Shaping a nanobody against a PRC-barrel protein

The target was a PRC-barrel domain containing protein from Dactylosporangium, possibly just one domain of it.

Target sequence: MFTDPYQVWQWRTGTDTAVATGTRDLGGFRVEAADRFVGTVDDSSSVLGTTCLVVDNDPWIPGRKMILPAGTVDDVDCAGRTVHLDRTSDQIRESPDYDPTTFARPHYYDQVAHYFAGTYRR

The binder, a nanobody of 116 residues, faced a site built mostly from loops and helices. Its residues are numbered sequentially along the chain, not by an antibody scheme.

Starting binder: EVKLVESGGGLVQPGGSLRLSCAASGSTFPLLAMGWYRQTPGKQRDLVADIFLDGTAHYGDSVKGRFTISRDNTKNTVYLQMNSLKPEDTAVYYCYGFLQVPTFYWGQGTQVTVSS

The two are predicted to dock like this:
């Protein structure tokens, strides 16, 4: 399957319009990998725009944050305040770490896109 | 199309001050972040400072306390006040603008030289 790094930064077809446009605040939502809870959407996530979520992996991985490109989200349950992924917790653990103090680094987001594009082959 | 227009570089003596400006044209919306990286020959670009729409600023360790970043959101313009300049601050300074992940814009770079 062809994988374009910029396609990971798009919400999947069928995503709620308010979520996809950023008018729905997802801060504090639970994040569920296919196999377990992996953290919550960081309250400051919207600072990076609408193409991704910042996830705080506490307490599963203390002190760790990471970027979820919008294209990795399988479903958003607004009533249950939960973001569902079709990736495993191991795939989330192996993703590049996010450092909020240096997040404007030129190549970090290319690393994230490359990593998650490699996980689409399921 | 967003384009960054830089000004303010030049030659300055150690201990002096310099102010850089960078204006984003071609966008009717404020960029989420604007800032500066610098590069010396043979090295990677290093963060100098950046500032987000909400006023949150980040500084590289070597410039904390000496440099101050600010922005005018209505003009989509970022400013870098550089005080107590040292020879090791000599570099090409690149303005950048952050629209949203993963979209960045870069200026052409401006030379800052600190020499007696």
């Amino acid at each position: 399957m062809f994988t374009d790094p910029y396609q990971v930064w798009q919400w999947r077809t069928g995503t709620d319009t308010a979520v996809a446009t950023g008018t729905r605040d997802l801060g504090g939502f639970r994040v569920e990998a296919a196999d377990r809870f992996v953290g919550t959407v960081d309250d400051s996530s919207s600072v990076l725009g609408t193409t991704c979520l910042v996830v705080d992996n506490d307490p599963w991985i203390p002190g760790r944050k990471m970027i979820l490109p919008a294209g990795t989200v399988d479903d958003v349950d607004c009533a249950g305040r939960t973001v569902h992924l079709d990736r495993t917790s191991d795939q989330i653990r192996e993703s590049p770490d996010y450092d909020p103090t240096t997040f404007a680094r030129p190549h970090y987001y290319d690393q994230v896109a490359h990593y998650f594009a490699g996980t689409y082959r399921r | 199309e967003v384009k960054l227009v830089e000004s303010g570089g030049g030659l300055v003596q150690p201990g002096g001050s310099l102010r850089l400006s960078c204006a984003a044209s071609g966008s009717t919306f404020p960029l989420l972040a604007m800032g500066w990286y610098r590069q010396t020959p043979g090295k990677q670009r290093d963060l100098v400072a950046d500032i987000f729409l909400d006023g949150t600023a980040h500084y590289g360790d070597s410039v904390k306390g000496r440099f101050t970043i600010s922005r005018d959101n209505t003009k989509n313009t970022v400013y870098l006040q550089m005080n107590s300049l040292k020879p090791e601050d000599t570099a090409v300074y690149y303005c950048y603008g952050f629209l949203q992940v993963p979209t960045f814009y870069w200026g052409q770079g401006t030379q800052v030289t600190v020499s007696s």

The site included the target's Trp9, the stretch from Val47 to Cys52, and that from Pro100 to Tyr109. At the start, the binder's CDR1 met target Leu48 and its CDR2 met Phe103, while CDR3 reached Trp9, Leu48 and Tyr109. All structures and binding effects here were computed with a model, and none was measured. Each round altered the working design, the best so far, and was compared with it; replacements were kept only if they improved on it.

Round 1. P102S, in CDR3, produced weaker predicted binding. The binder's Pro102 had rested against target Tyr6 and Trp9, whereas the serine variant could not be placed reliably. A small polar side chain probably made a poor partner for those aromatic rings.

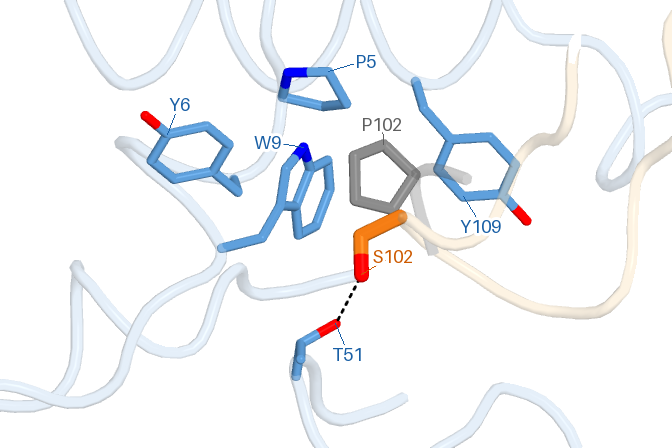
P102S near target Tyr6 and Trp9, with the old side chain gray, the new one orange and target residues blue. Throughout, dashed lines are the polar contacts of just the one model drawn; only those that persist from model to model count as bonds in the text.

Round 2. With Q100K, in CDR3, affinity was expected to rise sharply. The binder's Gln100 had hydrogen-bonded to target Thr50 and touched Thr51; lysine lay against Gly49 instead. Contacts shifted elsewhere too: the binder's Asp50 gained a salt bridge to target Arg105, while its Tyr37 lost a hydrogen bond to the Ala104 backbone. The benefit may have come from this broader resettling. Lys100 entered the working design.

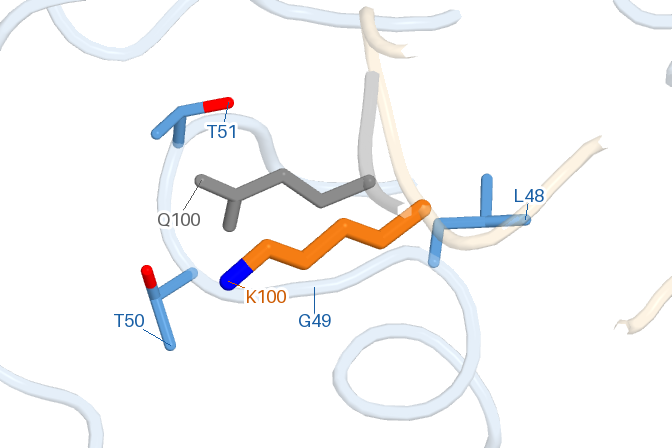
Q100K beside target Gly49, Thr50 and Thr51.

Round 3. The CDR2 mutant H58R was classed as strongly affinity-reducing in the prediction. The binder's His58 had only grazed target Thr101 and Arg105, and with arginine no dependable complex emerged. A long, positive side chain may have been unwelcome so near Arg105.

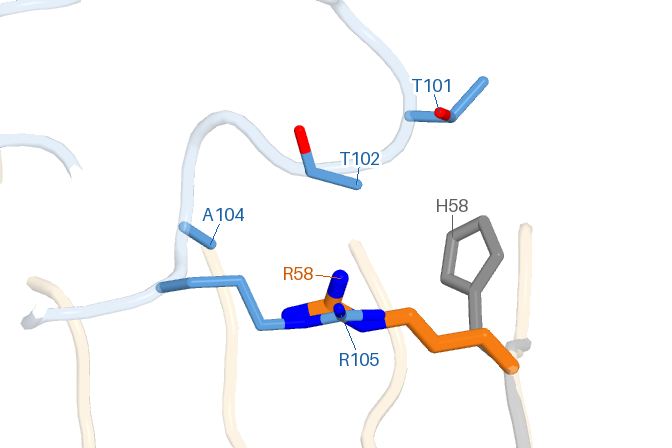
H58R, laid onto the earlier design's pose, near target Thr101 and Arg105.

Round 4. The variant with F52L and H58N, both in CDR2, was predicted to be beneficial. The binder's Phe52 had touched target Thr101 and Phe103, and leucine kept the Phe103 contact. Asn58 replaced histidine's glancing touch with a hydrogen bond to the target's Thr101 backbone, a job suited to a short amide. Neither could be credited alone, and both were carried forward.

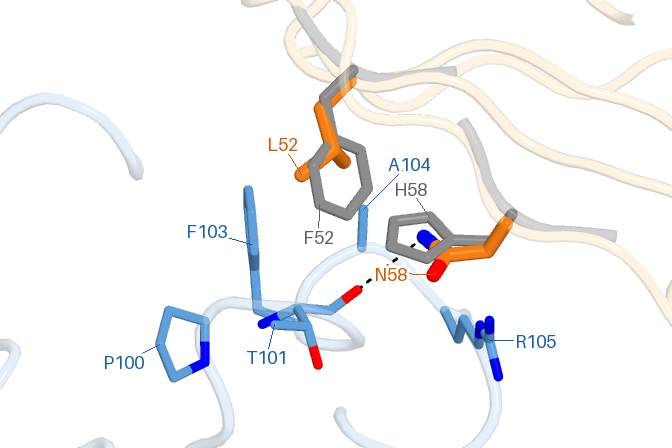
F52L and H58N near target Thr101, Phe103 and Arg105.

Round 5. Compared with the working design, the binder carrying P102W showed a large loss of predicted affinity. Tryptophan kept proline's contacts with target Tyr6 and Trp9 and added Tyr109. However, the binder's Val101 lost its backbone hydrogen bond to target Thr51, and its Phe104 left Ala104. The big ring apparently fitted this version of CDR3 only at its neighbours' expense.

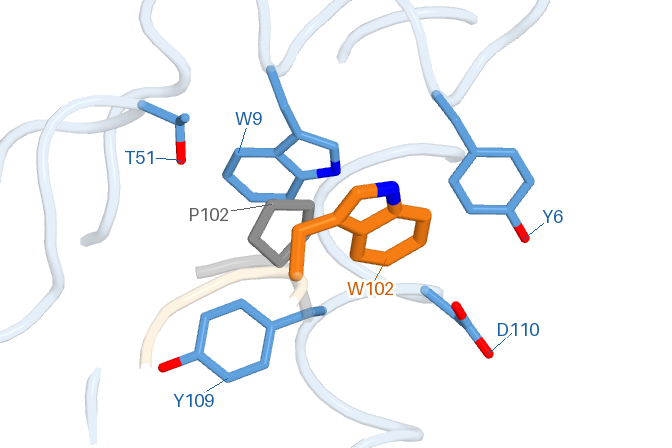
P102W among target Tyr6, Trp9 and Tyr109.

Round 6. After F98M and V101G, both in CDR3, modelled binding was worse than that of the working design. Methionine preserved the binder's contacts with target Phe103, Ala104 and Tyr109. Glycine still made backbone hydrogen bonds to Leu48 and Thr51, but gave up valine's nonpolar contacts with Trp9, Leu48, Cys52 and Tyr109. That lost packing was the likelier cost.

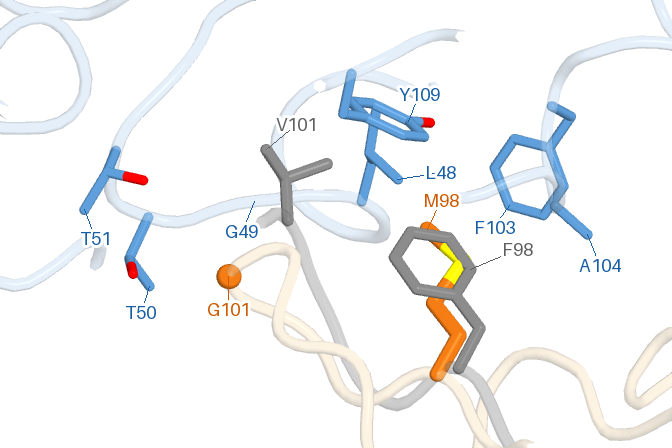
V101G and F98M with target Leu48, Thr51, Phe103 and Tyr109.

Round 7. L53S in CDR2, together with V101G, produced weaker predicted binding. Neither leucine nor serine at binder position 53 held a lasting contact with the target. Gly101 kept only the backbone bond to target Leu48, so suspicion again fell on the missing valine side chain.

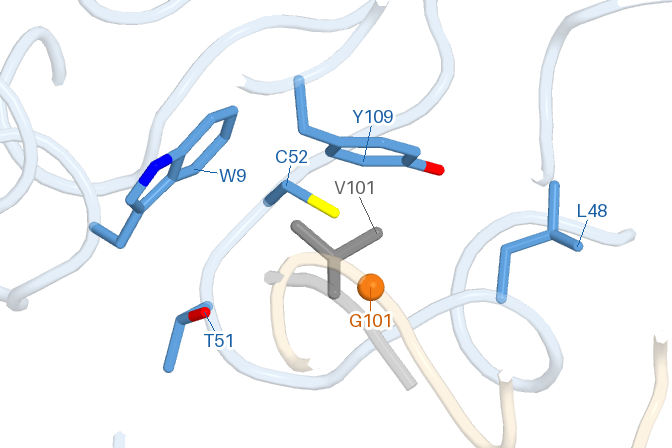
V101G near target Trp9, Leu48, Cys52 and Tyr109.

Round 8. With V101G alone, affinity was expected to decrease. The binder again lost valine's packing and the bond to target Thr51. Its Pro102 exchanged target Tyr6 for Tyr109, as in the previous two rounds, but apparently could not make up for the vacated space. Glycine was thus enough to incur a penalty in this loop.

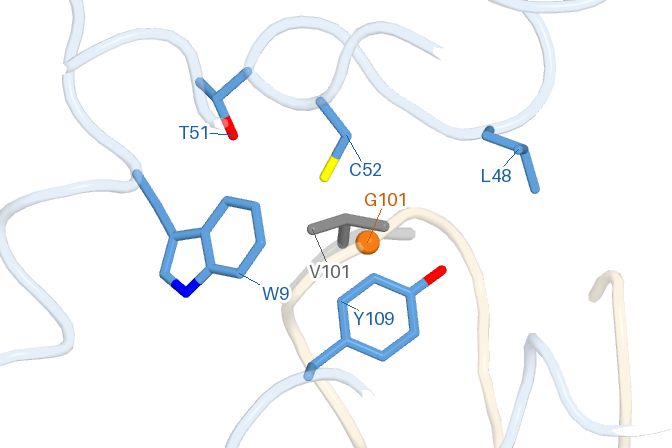
V101G facing target Trp9, Leu48, Thr51 and Cys52.

Round 9. The CDR3 mutant F104W was predicted to be affinity-reducing. Like the binder's Phe104, tryptophan touched target Ala104, Arg105, Pro106 and Tyr109, and it added a hydrogen bond to the Ala104 backbone. Yet the binder's Phe98 lost target Tyr109 and its Val101 lost packing against Leu48. The new bond seemingly did not repay that disturbance.

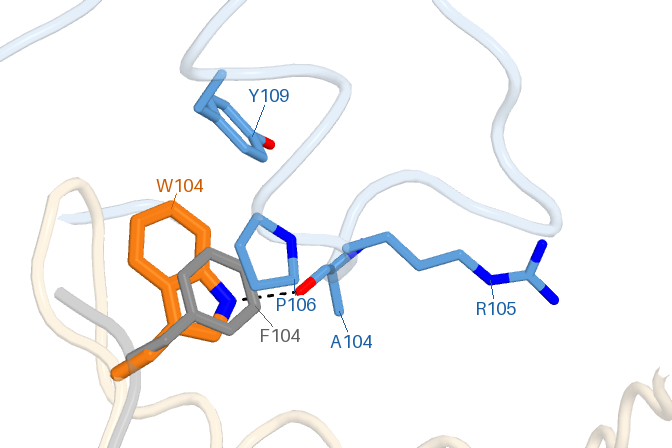
F104W against target Ala104, Arg105, Pro106 and Tyr109.

Round 10. For K100H with V101Y, the computed verdict was strongly detrimental. The binder's Lys100 had lain against target Gly49, and Val101 had nestled among Trp9, Leu48, Cys52 and Tyr109. The variant's position on the target was uncertain. Tyrosine may have overfilled valine's space, though losing lysine could also have mattered.

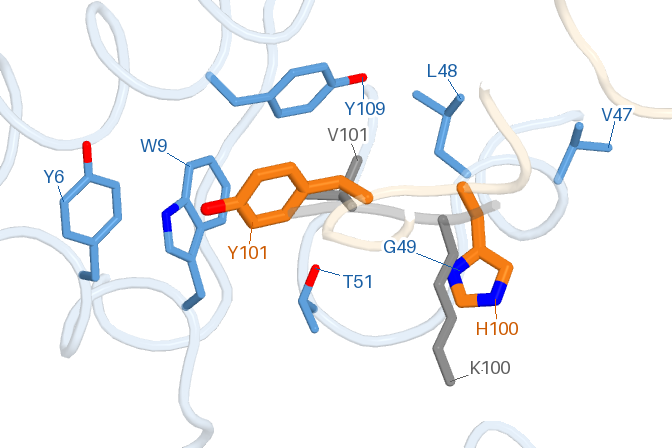
V101Y and K100H near target Trp9, Leu48, Gly49 and Tyr109.

Round 11. Relative to the working design, the binder carrying D50W in CDR2, K100P and V101I showed a steep drop in predicted affinity. No trustworthy arrangement was found. Tryptophan could not form the salt bridge to target Arg105, proline restricted the backbone beside Gly49, and isoleucine added bulk near Leu48. Any of these might have been responsible.

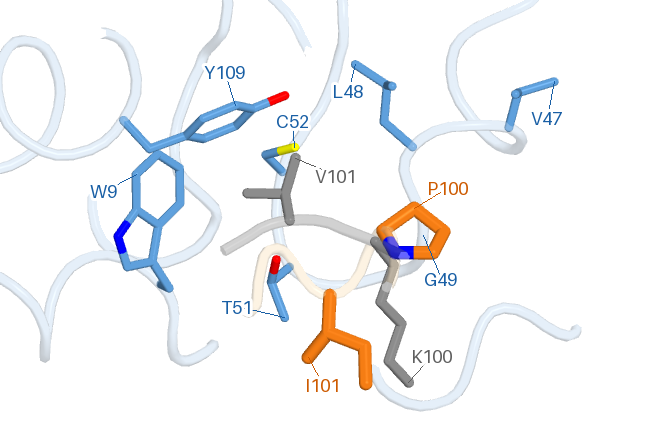
V101I and K100P near target Leu48, Gly49 and Cys52.

Round 12. After L32D in CDR1 and D50N, predicted binding was far worse than the working design's, and the complex could not be modelled with confidence. The binder's Leu32 had touched target Val47 and Leu48, nonpolar partners ill suited to aspartate. Asn50 lacked the charge that had paired with target Arg105. The two likely costs could not be separated.

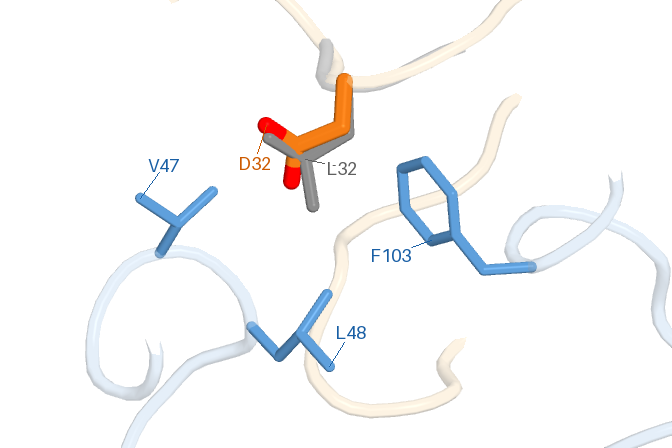
L32D, laid onto the earlier design's pose, near target Val47 and Leu48.

Round 13. L52F with K100Q, restoring two starting residues, produced much weaker predicted binding. The binder's Phe52 kept leucine's contact with target Phe103 and added Ala104, while Gln100 touched Gly49 as lysine had. These contacts did not explain the loss, though it agreed with lysine's advantage over glutamine in round 2.

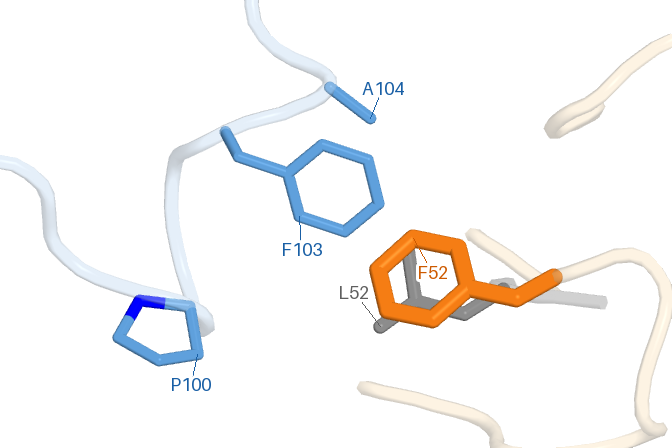
L52F near target Pro100, Phe103 and Ala104.

Round 14. With F98M, V101G and P102W together, affinity was expected to increase. The binder's Met98 touched target Phe103 and Ala104 but not Tyr109, and Gly101 retained the backbone bond to Leu48. Trp102 left Tyr6 and settled among Trp9, Cys52, Phe103, Tyr108 and Tyr109, a largely aromatic pocket well suited to its ring. In CDR2, Leu52 and Thr56 gained contact with target Thr101.

Tryptophan alone had been unfavorable in round 5, as had the other two replacements in round 6, so the gain depended on the combination. Probably glycine opened room that tryptophan then filled. All three joined the working design.

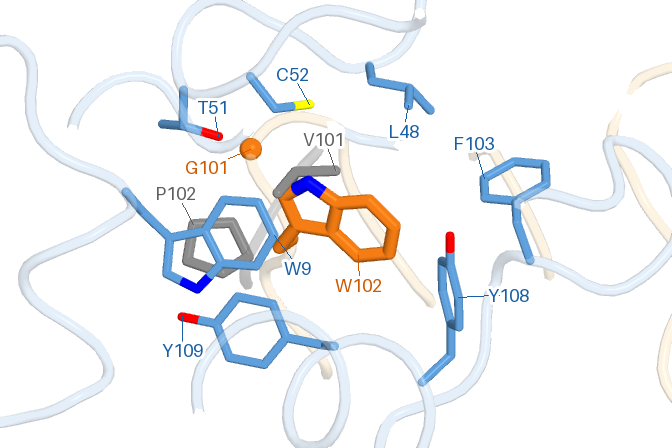
P102W and V101G among target Trp9, Cys52, Phe103, Tyr108 and Tyr109.

Round 15. The mutant combining F29L in CDR1, N58H and G101T was classed as strongly affinity-reducing by the model, and its placement was unreliable. The binder's Phe29 had made no stable target contact. Histidine removed the amide that had bonded to target Thr101, and threonine may have crowded the binder's Trp102, but neither effect was isolated.

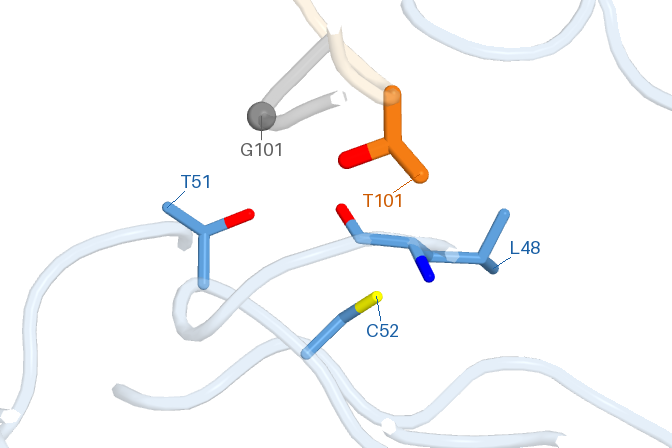
G101T, laid onto the earlier design's pose, near target Leu48, Thr51 and Cys52.

Round 16. The variant with M98F, G101T and W102P was predicted to be detrimental. The binder's Phe98 regained target Tyr109, and Thr101 sat much as valine had, with an additional hydrogen bond to the Leu48 backbone. Pro102, however, reached only Tyr6 and Trp9, and the binder's Tyr96 lost its bond to the target's Ala104 backbone. Threonine thus fitted beside proline, but this arrangement seemed to offer less than the one built around tryptophan.

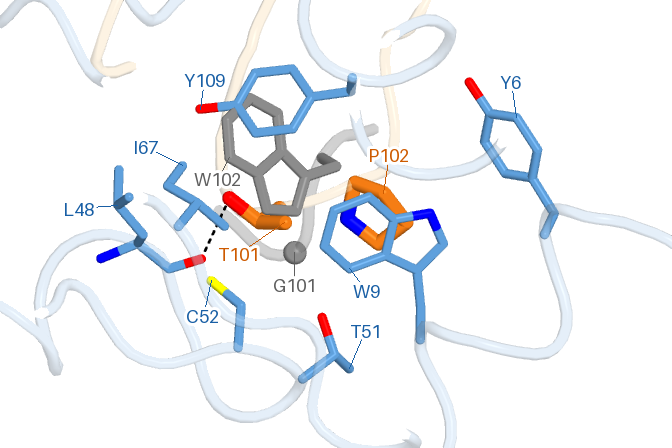
W102P and G101T near target Tyr6, Trp9, Leu48 and Tyr109.

Round 17. Compared with the working design, the binder carrying T103I, in CDR3, showed a gain in predicted affinity. Neither residue touched the target consistently, so contacts left the result unexplained; an effect on the loop's shape was one possibility. Ile103 was kept.

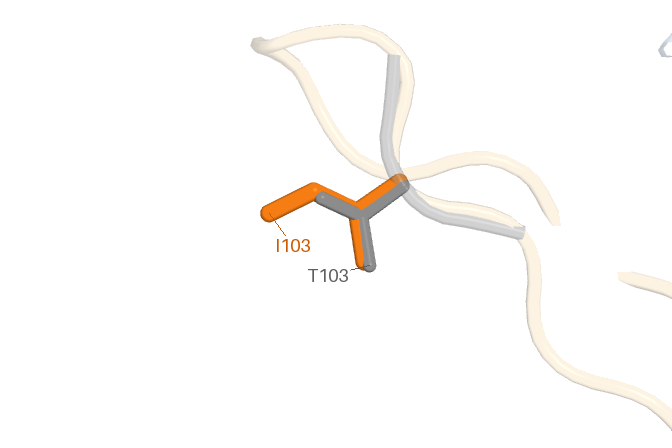
T103I, with no target residue close enough to be drawn.

Round 18. After G101V, computed binding was far worse than that of the working design. The binder's Gly101 had bonded to the backbone of target Leu48, and the valine variant found no convincing fit. Valine had beaten glycine beside Pro102, but the reverse held beside Trp102, suggesting that valine and tryptophan competed for the same space.

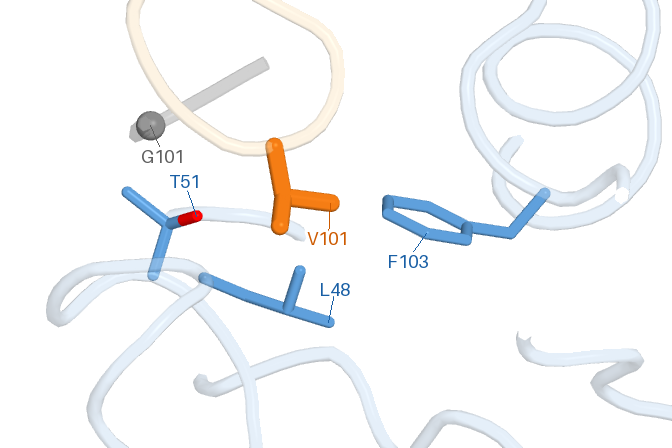
G101V, laid onto the earlier design's pose, near target Leu48, Thr51 and Phe103.

Round 19. L52R produced much weaker predicted binding. The binder's Leu52 had leaned on target Thr101 and Phe103, whereas the arginine variant had no well-defined position. A long, charged side chain was probably a poor match for this largely nonpolar contact.

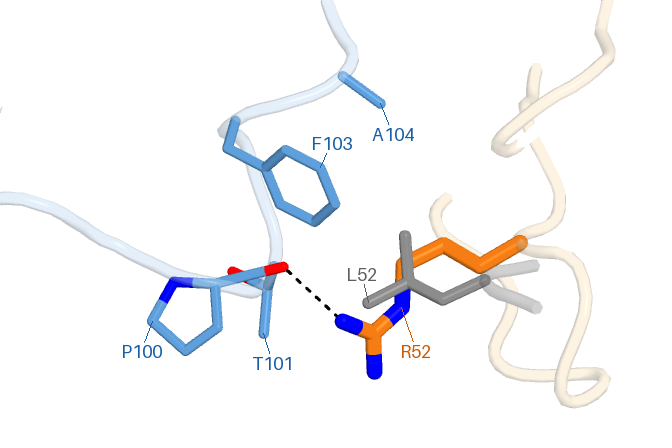
L52R near target Thr101, Phe103 and Ala104.

The best design overall was that of round 17, carrying F52L, H58N, F98M, Q100K, V101G, P102W and T103I. Its predicted binding was far better than the starting binder's, and its interface was modelled with confidence.

Final binder: EVKLVESGGGLVQPGGSLRLSCAASGSTFPLLAMGWYRQTPGKQRDLVADILLDGTANYGDSVKGRFTISRDNTKNTVYLQMNSLKPEDTAVYYCYGMLKGWIFYWGQGTQVTVSS

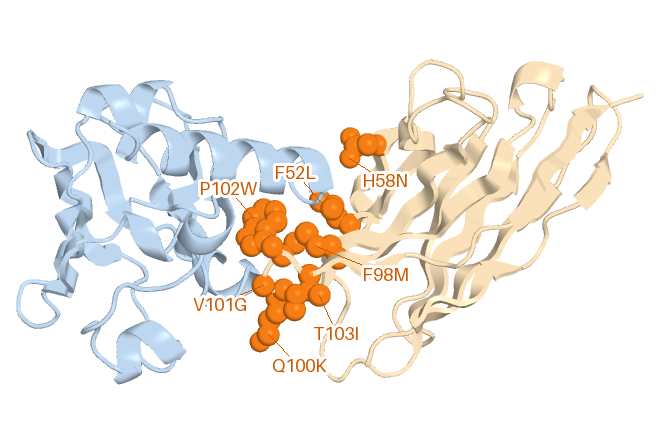
The whole final complex, with the target pale blue, the binder pale orange and side chains that differ from the start as orange spheres.

For this target, the predictions favored a CDR3 that placed Trp102 among target Trp9, Cys52, Phe103, Tyr108 and Tyr109, with Gly101 beside it bonding to the Leu48 backbone and Met98 against Phe103 and Ala104. They preferred lysine to glutamine at binder position 100, isoleucine to threonine at 103, and phenylalanine to tryptophan at 104, over target Pro106 and Tyr109. Outside CDR3, the favored design had nonpolar Leu32 against target Leu48, Leu52 against Phe103, acidic Asp50 paired with Arg105, and the short amide of Asn58 bonding to the Thr101 backbone.

The predictions argued against arginine at binder positions 52 and 58, serine at 102, and any combination tried that removed Asp50. Above all, they favored choosing positions 101 and 102 together, avoiding both valine next to tryptophan and glycine next to proline.